# Substitutions in a minibinder against aminotransferase class V

The target is aminotransferase class V from Streptomyces laurentii.

Target sequence: MRDGRVERGVNPVDSEADTDAEGAAWDRLAGLLPEPAAGEVRDCRAIGEQEAGLGLLVGGLLAYGVALDGTTRAELSVLTETWGEREVLAARLAACADTGAPSPVRLLPAGETDGESDDTTGDPVSSVRVPWIACDRCAATLLRIHTREPWGELSYLAEAYVVDDRSWDTAADAYAALLACSPPA

Starting binder sequence: RRLTRRELQERIHDLRKEVYELVAQIKDPEERERVYSIVGYYKAEAEDLEEEIEVLEEGVRLAEEILRAEQ

The predicted pose of the binder on its target:
Amino acid sequence: MRDGRVERGVNPVDSEADTDAEGAAWDRLAGLLPEPAAGEVRDCRAIGEQEAGLGLLVGGLLAYGVALDGTTRAELSVLTETWGEREVLAARLAACADTGAPSPVRLLPAGETDGESDDTTGDPVSSVRVPWIACDRCAATLLRIHTREPWGELSYLAEAYVVDDRSWDTAADAYAALLACSPPA
Amino acid sequence: RRLTRRELQERIHDLRKEVYELVAQIKDPEERERVYSIVGYYKAEAEDLEEEIEVLEEGVRLAEEILRAEQ
């Protein structure tokens, strides 16, 4: 029996994505807002309304003109991806002010692709590699791998997240791997 | 309780795979293309994710009907 790194079944949390690491990120990001907006975002997480909470968070950052560095902007994008809100919130996140400070990572502009592979012989679907977050220290890129539907759209969900030719099942794990890359000595 | 947007996206993901698996079994290439054309047309008209789910469920039923007719 392979019991994971999360205390599943012992700690009946509404969402298993709501681990210590995500909770800490949520609290830190909410803290970028003035009260009472910060409290409202934290309350949404506490009651399992993460979609509404992310809307309030990104919308609040935009409305209050909170400047973001590249790491914070990437982290927000990863959090919205985790809860299925990345596409809905992307324009608002892109419109948030930028501190101009150097940052080891940057969220890449929306756009298709680093090419469409794979086997398309008679198969109505293909994989599309979408560059998402770049690390400026090690030159690695976090890619989302989507399916091109036979009707032309990209799938909502990524099939995988790829950093340095390794795949990860979750955006958060892939982002952690991107941040852990060692810069050249 | 209502399904979240993520849960609706997961349902769509599962239904798409079911459509692909059924269509792969259809022998007539014109019927395979017809299933995808119908699904694509009505998905483009859907107003929300719940309507997209309904379209995909109909895609599954259509593919199943075609498969029965090929037996």

All structures and outcomes here are computed predictions, not laboratory measurements.

## Gln9Asn

The Gln9Asn variant is predicted to fall far short of the reference, meaning the best design so far, here the starting binder. In the binder's first helix, Gln9 hydrogen-bonds to the backbone of target Gly84 and rests against target Tyr156 and Leu157. Asparagine keeps the amide but is one carbon shorter, and the variant cannot be placed reliably on the target. The side chain may need length to span this site.

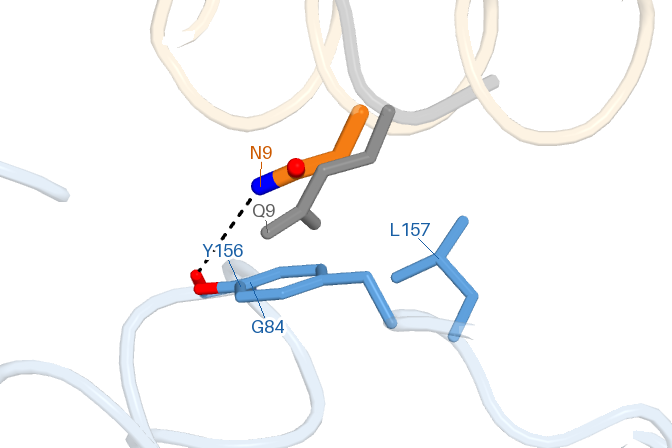
Gln9Asn near target Gly84, Tyr156 and Leu157, with the old side chain in gray, the new one in orange and target residues in blue. In every panel, a dashed line is a polar contact in that particular model; the text counts only contacts that most of the models share.

## Arg5Gln + Gly40Arg

With Arg5Gln + Gly40Arg, the binder is expected to bind less avidly than the reference. Arg5, in the first helix, hydrogen-bonds through its backbone to target Glu51 and lies against target Val88. Gly40, in the second, only grazes target Trp151. No dependable binding mode emerges, and either the lost charge at position 5 or the added bulk at 40 could be responsible.

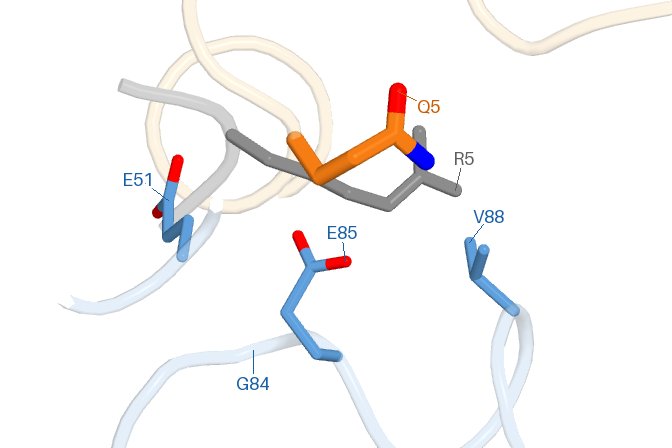
Arg5Gln near target Glu51, Gly84, Glu85 and Val88.

## Tyr20Ile + Leu49Val

Making Tyr20Ile + Leu49Val brings a predicted decline in binding. The binder's Tyr20 touches target Val125 and Pro150 and hydrogen-bonds to Glu149. Isoleucine meets Pro124 and Pro150 but cannot form that bond. In the third helix, Val49 still contacts target Tyr156, while elsewhere binder Thr4 loses touch with target Glu51. The missing polar bond is a plausible cost, though the substitutions are not tested separately.

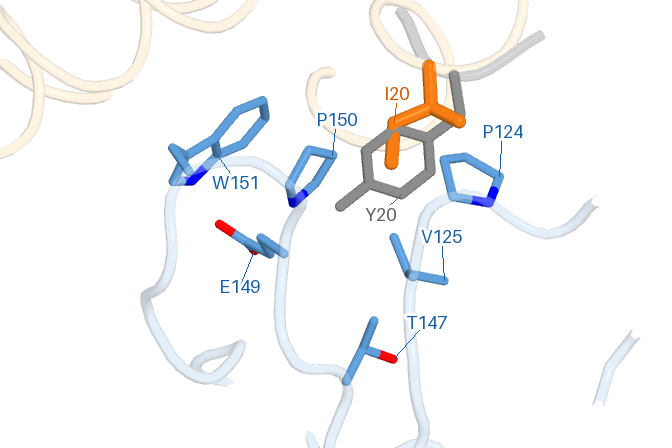
Tyr20Ile near target Pro124, Val125, Glu149 and Pro150.

## Lys43Phe

The Lys43Phe variant's predicted engagement with the target remains about steady. From the binder's second helix, Lys43 lies along target Trp151 and forms a salt bridge with Glu153. Phenylalanine only brushes those residues, which suggests the salt bridge is not essential. With no gain, the reference keeps lysine.

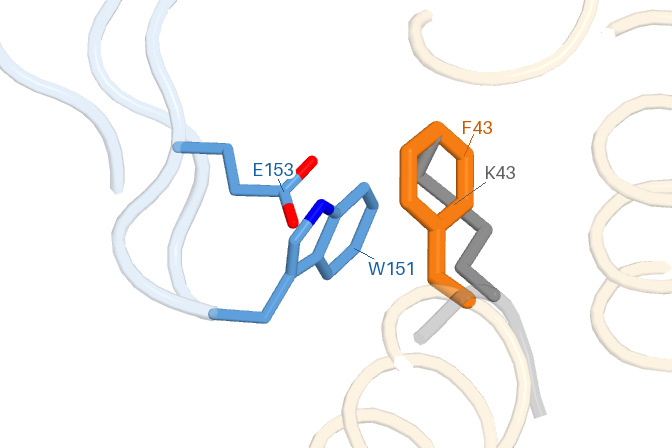
Lys43Phe beside target Trp151 and Glu153.

## Arg6Tyr + Gln9Glu

For Arg6Tyr + Gln9Glu, predicted binding deteriorates sharply. The binder's Arg6 hydrogen-bonds to the backbones of target Glu81 and Thr82, touches Leu157, and bonds through its own backbone to Glu51. Tyrosine lacks arginine's array of hydrogen-bond donors, and glutamate at position 9 brings negative charge to an acidic region. Either could explain why the variant has no reliable placement.

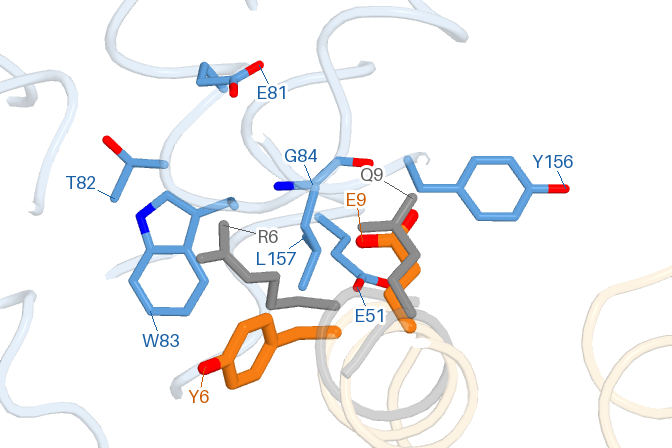
Arg6Tyr + Gln9Glu laid onto the earlier design's pose, near target Glu51, Glu81, Thr82, Gly84 and Leu157.

## Arg6Gln + Tyr36Arg

Carrying Arg6Gln + Tyr36Arg, the binder is predicted to bind far worse than the reference. Glutamine can donate hydrogen bonds but lacks the reach and charge of Arg6. In the second helix, arginine replaces a ring that sits against target Pro124, Pro150 and Trp151. The modelled complex becomes uncertain, and with two contact patches altered, neither substitution can be singled out.

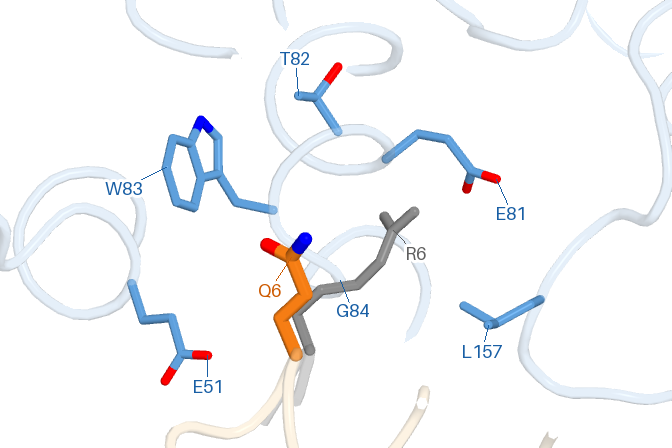
Arg6Gln laid onto the earlier design's pose, near target Glu51, Glu81, Thr82 and Leu157.

## Glu52Phe

The Glu52Phe variant is predicted to underperform the reference by a wide margin. Glu52, in the binder's third helix, both touches target Tyr156 and hydrogen-bonds to it. Phenylalanine might in principle stack with a tyrosine, but no trustworthy complex is found. Losing the hydrogen-bond acceptor is a likely cause.

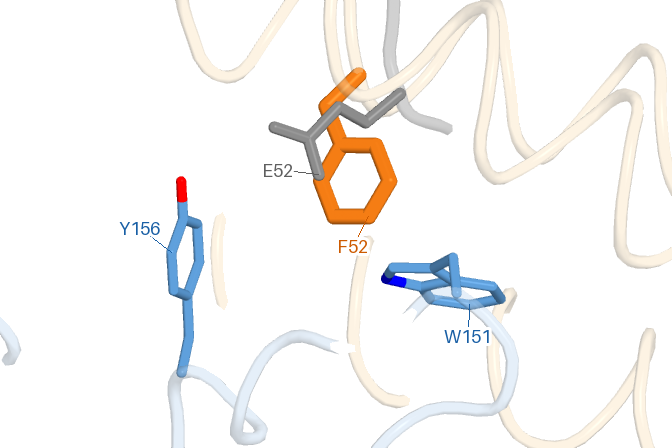
Glu52Phe near target Trp151 and Tyr156.

## Arg6Tyr + Gln9Asn

The binder with Arg6Tyr + Gln9Asn should, by prediction, bind much less avidly than the reference. Both original side chains hydrogen-bond to the target backbone between Glu81 and Gly84, and the variant's position on the target is unresolved. Gln9Asn alone already causes a large predicted loss, so this pair says little about Tyr6 except that it offers no rescue.

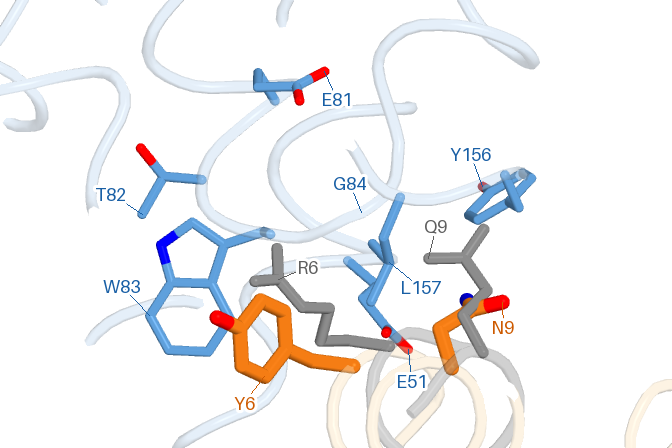
Arg6Tyr + Gln9Asn near target Glu81, Thr82, Gly84, Tyr156 and Leu157.

## Arg5Lys

The Arg5Lys substitution produces a steep decline in predicted binding, with no credible binding mode. Lysine preserves the positive charge and could in principle make the same backbone bond to target Glu51. Arginine's longer reach or flat guanidinium group may therefore be what suits the surface around target Val88.

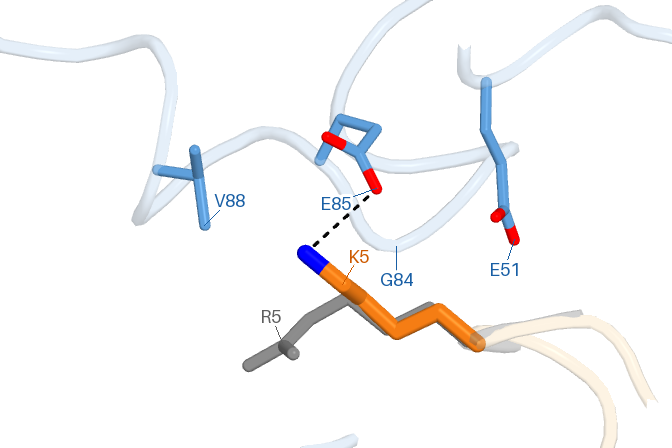
Arg5Lys near target Glu51, Gly84, Glu85 and Val88.

## Gln9Arg

The Gln9Arg variant's computed engagement with the target fades. Arginine is long enough to reach target Gly84 and can donate hydrogen bonds, yet the model cannot settle on a placement. Length alone evidently does not suffice, and a large charged group may fit poorly beside target Tyr156 and Leu157.

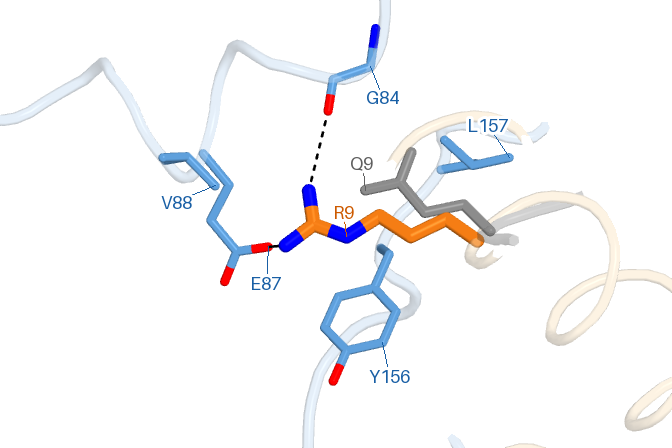
Gln9Arg near target Gly84, Glu87, Tyr156 and Leu157.

## Gln9Met

With Gln9Met, predicted binding improves, and this variant becomes the reference. Methionine gives up the hydrogen bond to target Gly84 but nestles against Gly84, Tyr156 and Leu157. Taken with the asparagine and arginine variants, this suggests that the site prefers an uncharged side chain of about glutamine's length. Nonpolar contact appears to more than repay the lost bond.

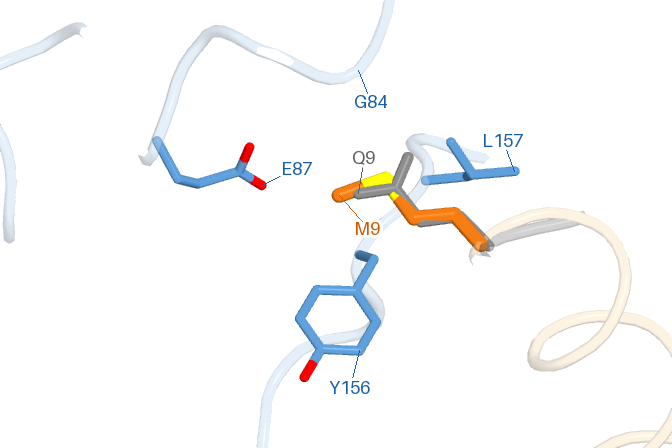
Gln9Met near target Gly84, Glu87, Tyr156 and Leu157.

## Glu52Leu

Carrying Glu52Leu, the binder is expected to bind far worse than the new reference, and its placement is again unreliable. Leucine is closer to glutamate in size than phenylalanine is, so excess bulk is an unlikely common explanation. Neither replacement can hydrogen-bond to target Tyr156, which points to that bond as the important feature.

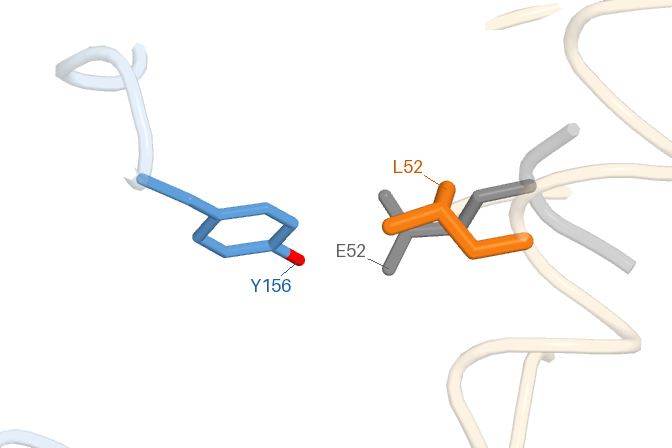
Glu52Leu beside target Tyr156.

## Arg16Ala

The Arg16Ala variant is predicted to outperform the reference and takes its place, with Met9 retained. In the reference's first helix, Arg16 touches target Trp151 and forms salt bridges with Glu149 and Glu159. Alanine keeps only the Trp151 contact, so the contacts do not explain the gain. Perhaps confining a long, charged side chain costs more than its bridges return, or a small residue lets the helix sit more comfortably.

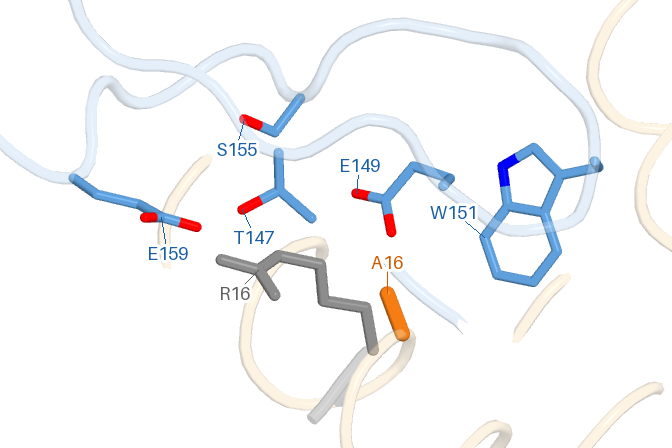
Arg16Ala near target Glu149, Trp151 and Glu159.

## Lys43His

With Lys43His, the binder is predicted to bind much less avidly than the reference. Histidine touches and hydrogen-bonds to target Trp151 but drops the Glu153 salt bridge. Binder Ala16 gains contact with target Pro150, while binder Tyr36 and Val39 lose Trp151 and Arg5 loses a bond to the target's Gly84 backbone. Since phenylalanine was tolerated without the bridge in the starting design, this wider disturbance is the likelier cause.

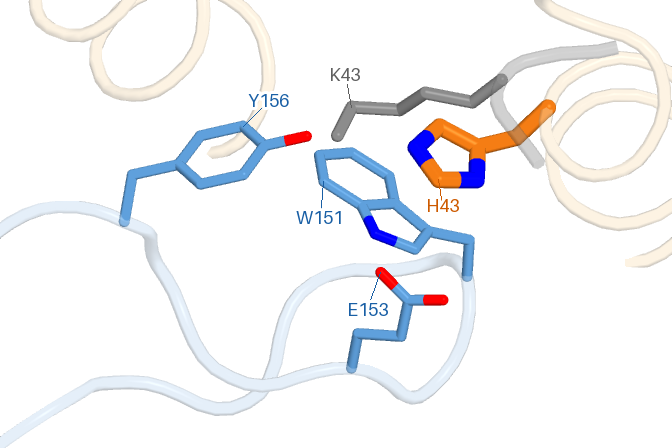
Lys43His near target Trp151, Glu153 and Tyr156.

## Lys43Ser + Leu56Met

Introducing Lys43Ser + Leu56Met leads to a decline in predicted binding. Serine hydrogen-bonds to target Glu153 but no longer reaches Trp151. Met56, in the third helix, contacts Trp151 as leucine does, and binder Tyr20 loses its contact with target Pro150. A poorer fit around the tryptophan may be the cost, but it cannot be assigned to either substitution.

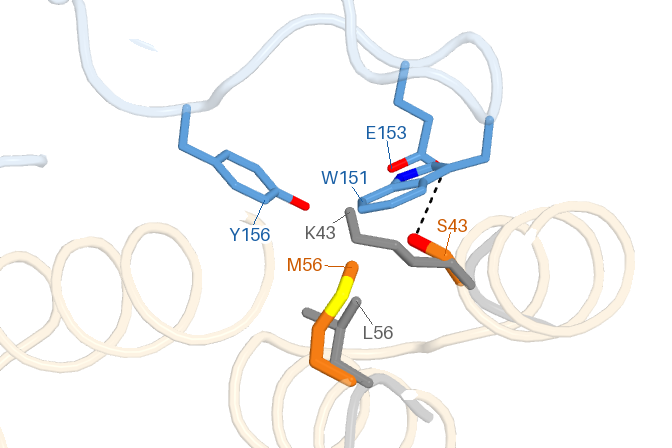
Lys43Ser + Leu56Met near target Trp151, Glu153 and Tyr156.

## Leu56Ile

The Leu56Ile variant's engagement with the target is predicted to weaken. Isoleucine still touches target Trp151, but binder Tyr36 loses that residue and binder Arg6 loses target Leu157. Branching closer to the backbone may shift how the helices sit, so equal size and hydrophobicity do not guarantee an equal fit.

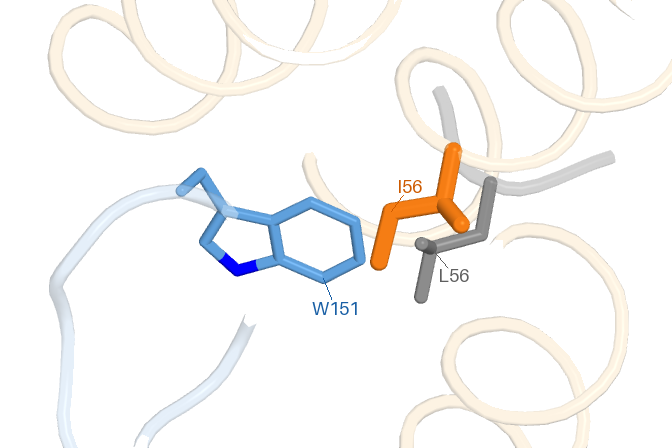
Leu56Ile beside target Trp151.

## Val19Thr + Tyr20Arg

For Val19Thr + Tyr20Arg, modelled binding improves, and both substitutions join the reference. Threonine, like valine, only skims target Trp151. In the outgoing reference, Tyr20 touches target Pro124, Val125 and Pro150 but no longer bonds to Glu149. Arginine keeps Val125 and Pro150 and adds a salt bridge with Glu149, the former partner of binder Arg16. Binder His13 also gains a hydrogen bond to target Glu159. These polar contacts plausibly explain the gain, although neither substitution is tested alone.

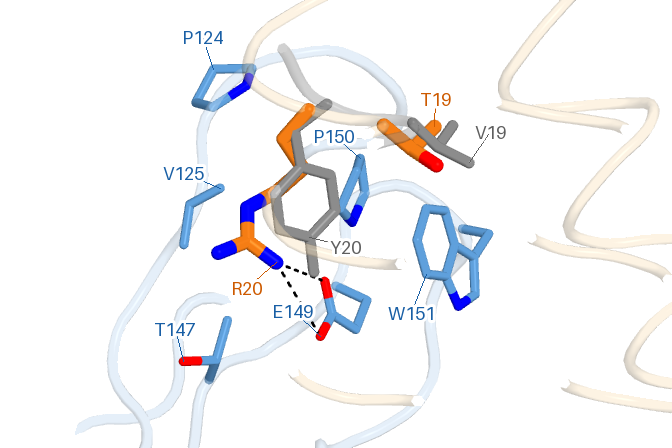
Val19Thr + Tyr20Arg near target Val125, Glu149, Pro150 and Trp151.

## The resulting design

The best design carries Gln9Met + Arg16Ala + Val19Thr + Tyr20Arg. It is predicted to bind far better than the starting binder, with a confidently modelled interface.

Final binder sequence: RRLTRRELMERIHDLAKETRELVAQIKDPEERERVYSIVGYYKAEAEDLEEEIEVLEEGVRLAEEILRAEQ

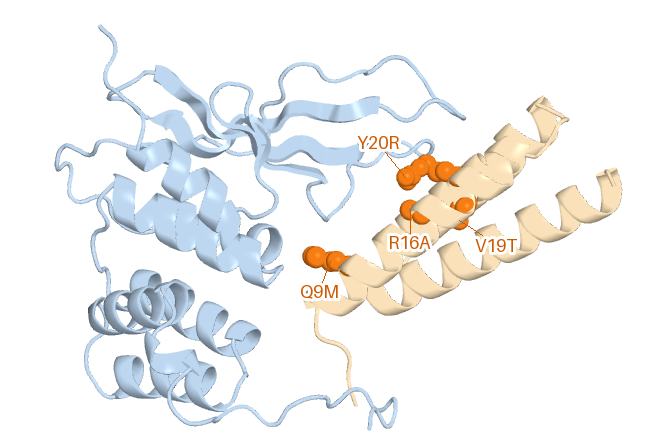
The whole final complex, with the target in pale blue, the binder in pale orange and side chains that differ from the start as orange spheres.

## What this target wants from a binder

Near target Glu51 and the stretch from Glu81 to Val88, the predictions favor arginine at binder positions 5 and 6, where it can hydrogen-bond to the target backbone. Even lysine is a poor stand-in at 5. The case for Arg6 is less direct, since it changes only in paired substitutions.

Around target Tyr156 and Leu157, they favor nonpolar contact from binder Met9, Ile12 and Leu49, together with the hydrogen bond from Glu52. Short polar or charged side chains are best avoided at 9, and hydrophobic ones at 52.

Target Trp151 is surrounded by binder Ala16, Tyr36, Val39, Lys43 and Leu56, and this fit appears sensitive to shape. The predictions prefer alanine to arginine at 16 and leucine to isoleucine at 56. Position 43 tolerates phenylalanine in the starting design, whereas histidine is strongly disfavored in the later one.

Beside target Pro150, the favored design has Arg20, introduced together with Thr19, reaching Glu149 while binder His13 bonds to Glu159. Salt bridges on this acidic surface need to be judged individually, since one predicted gain comes with adding such a bridge and another with removing the arginine that made them.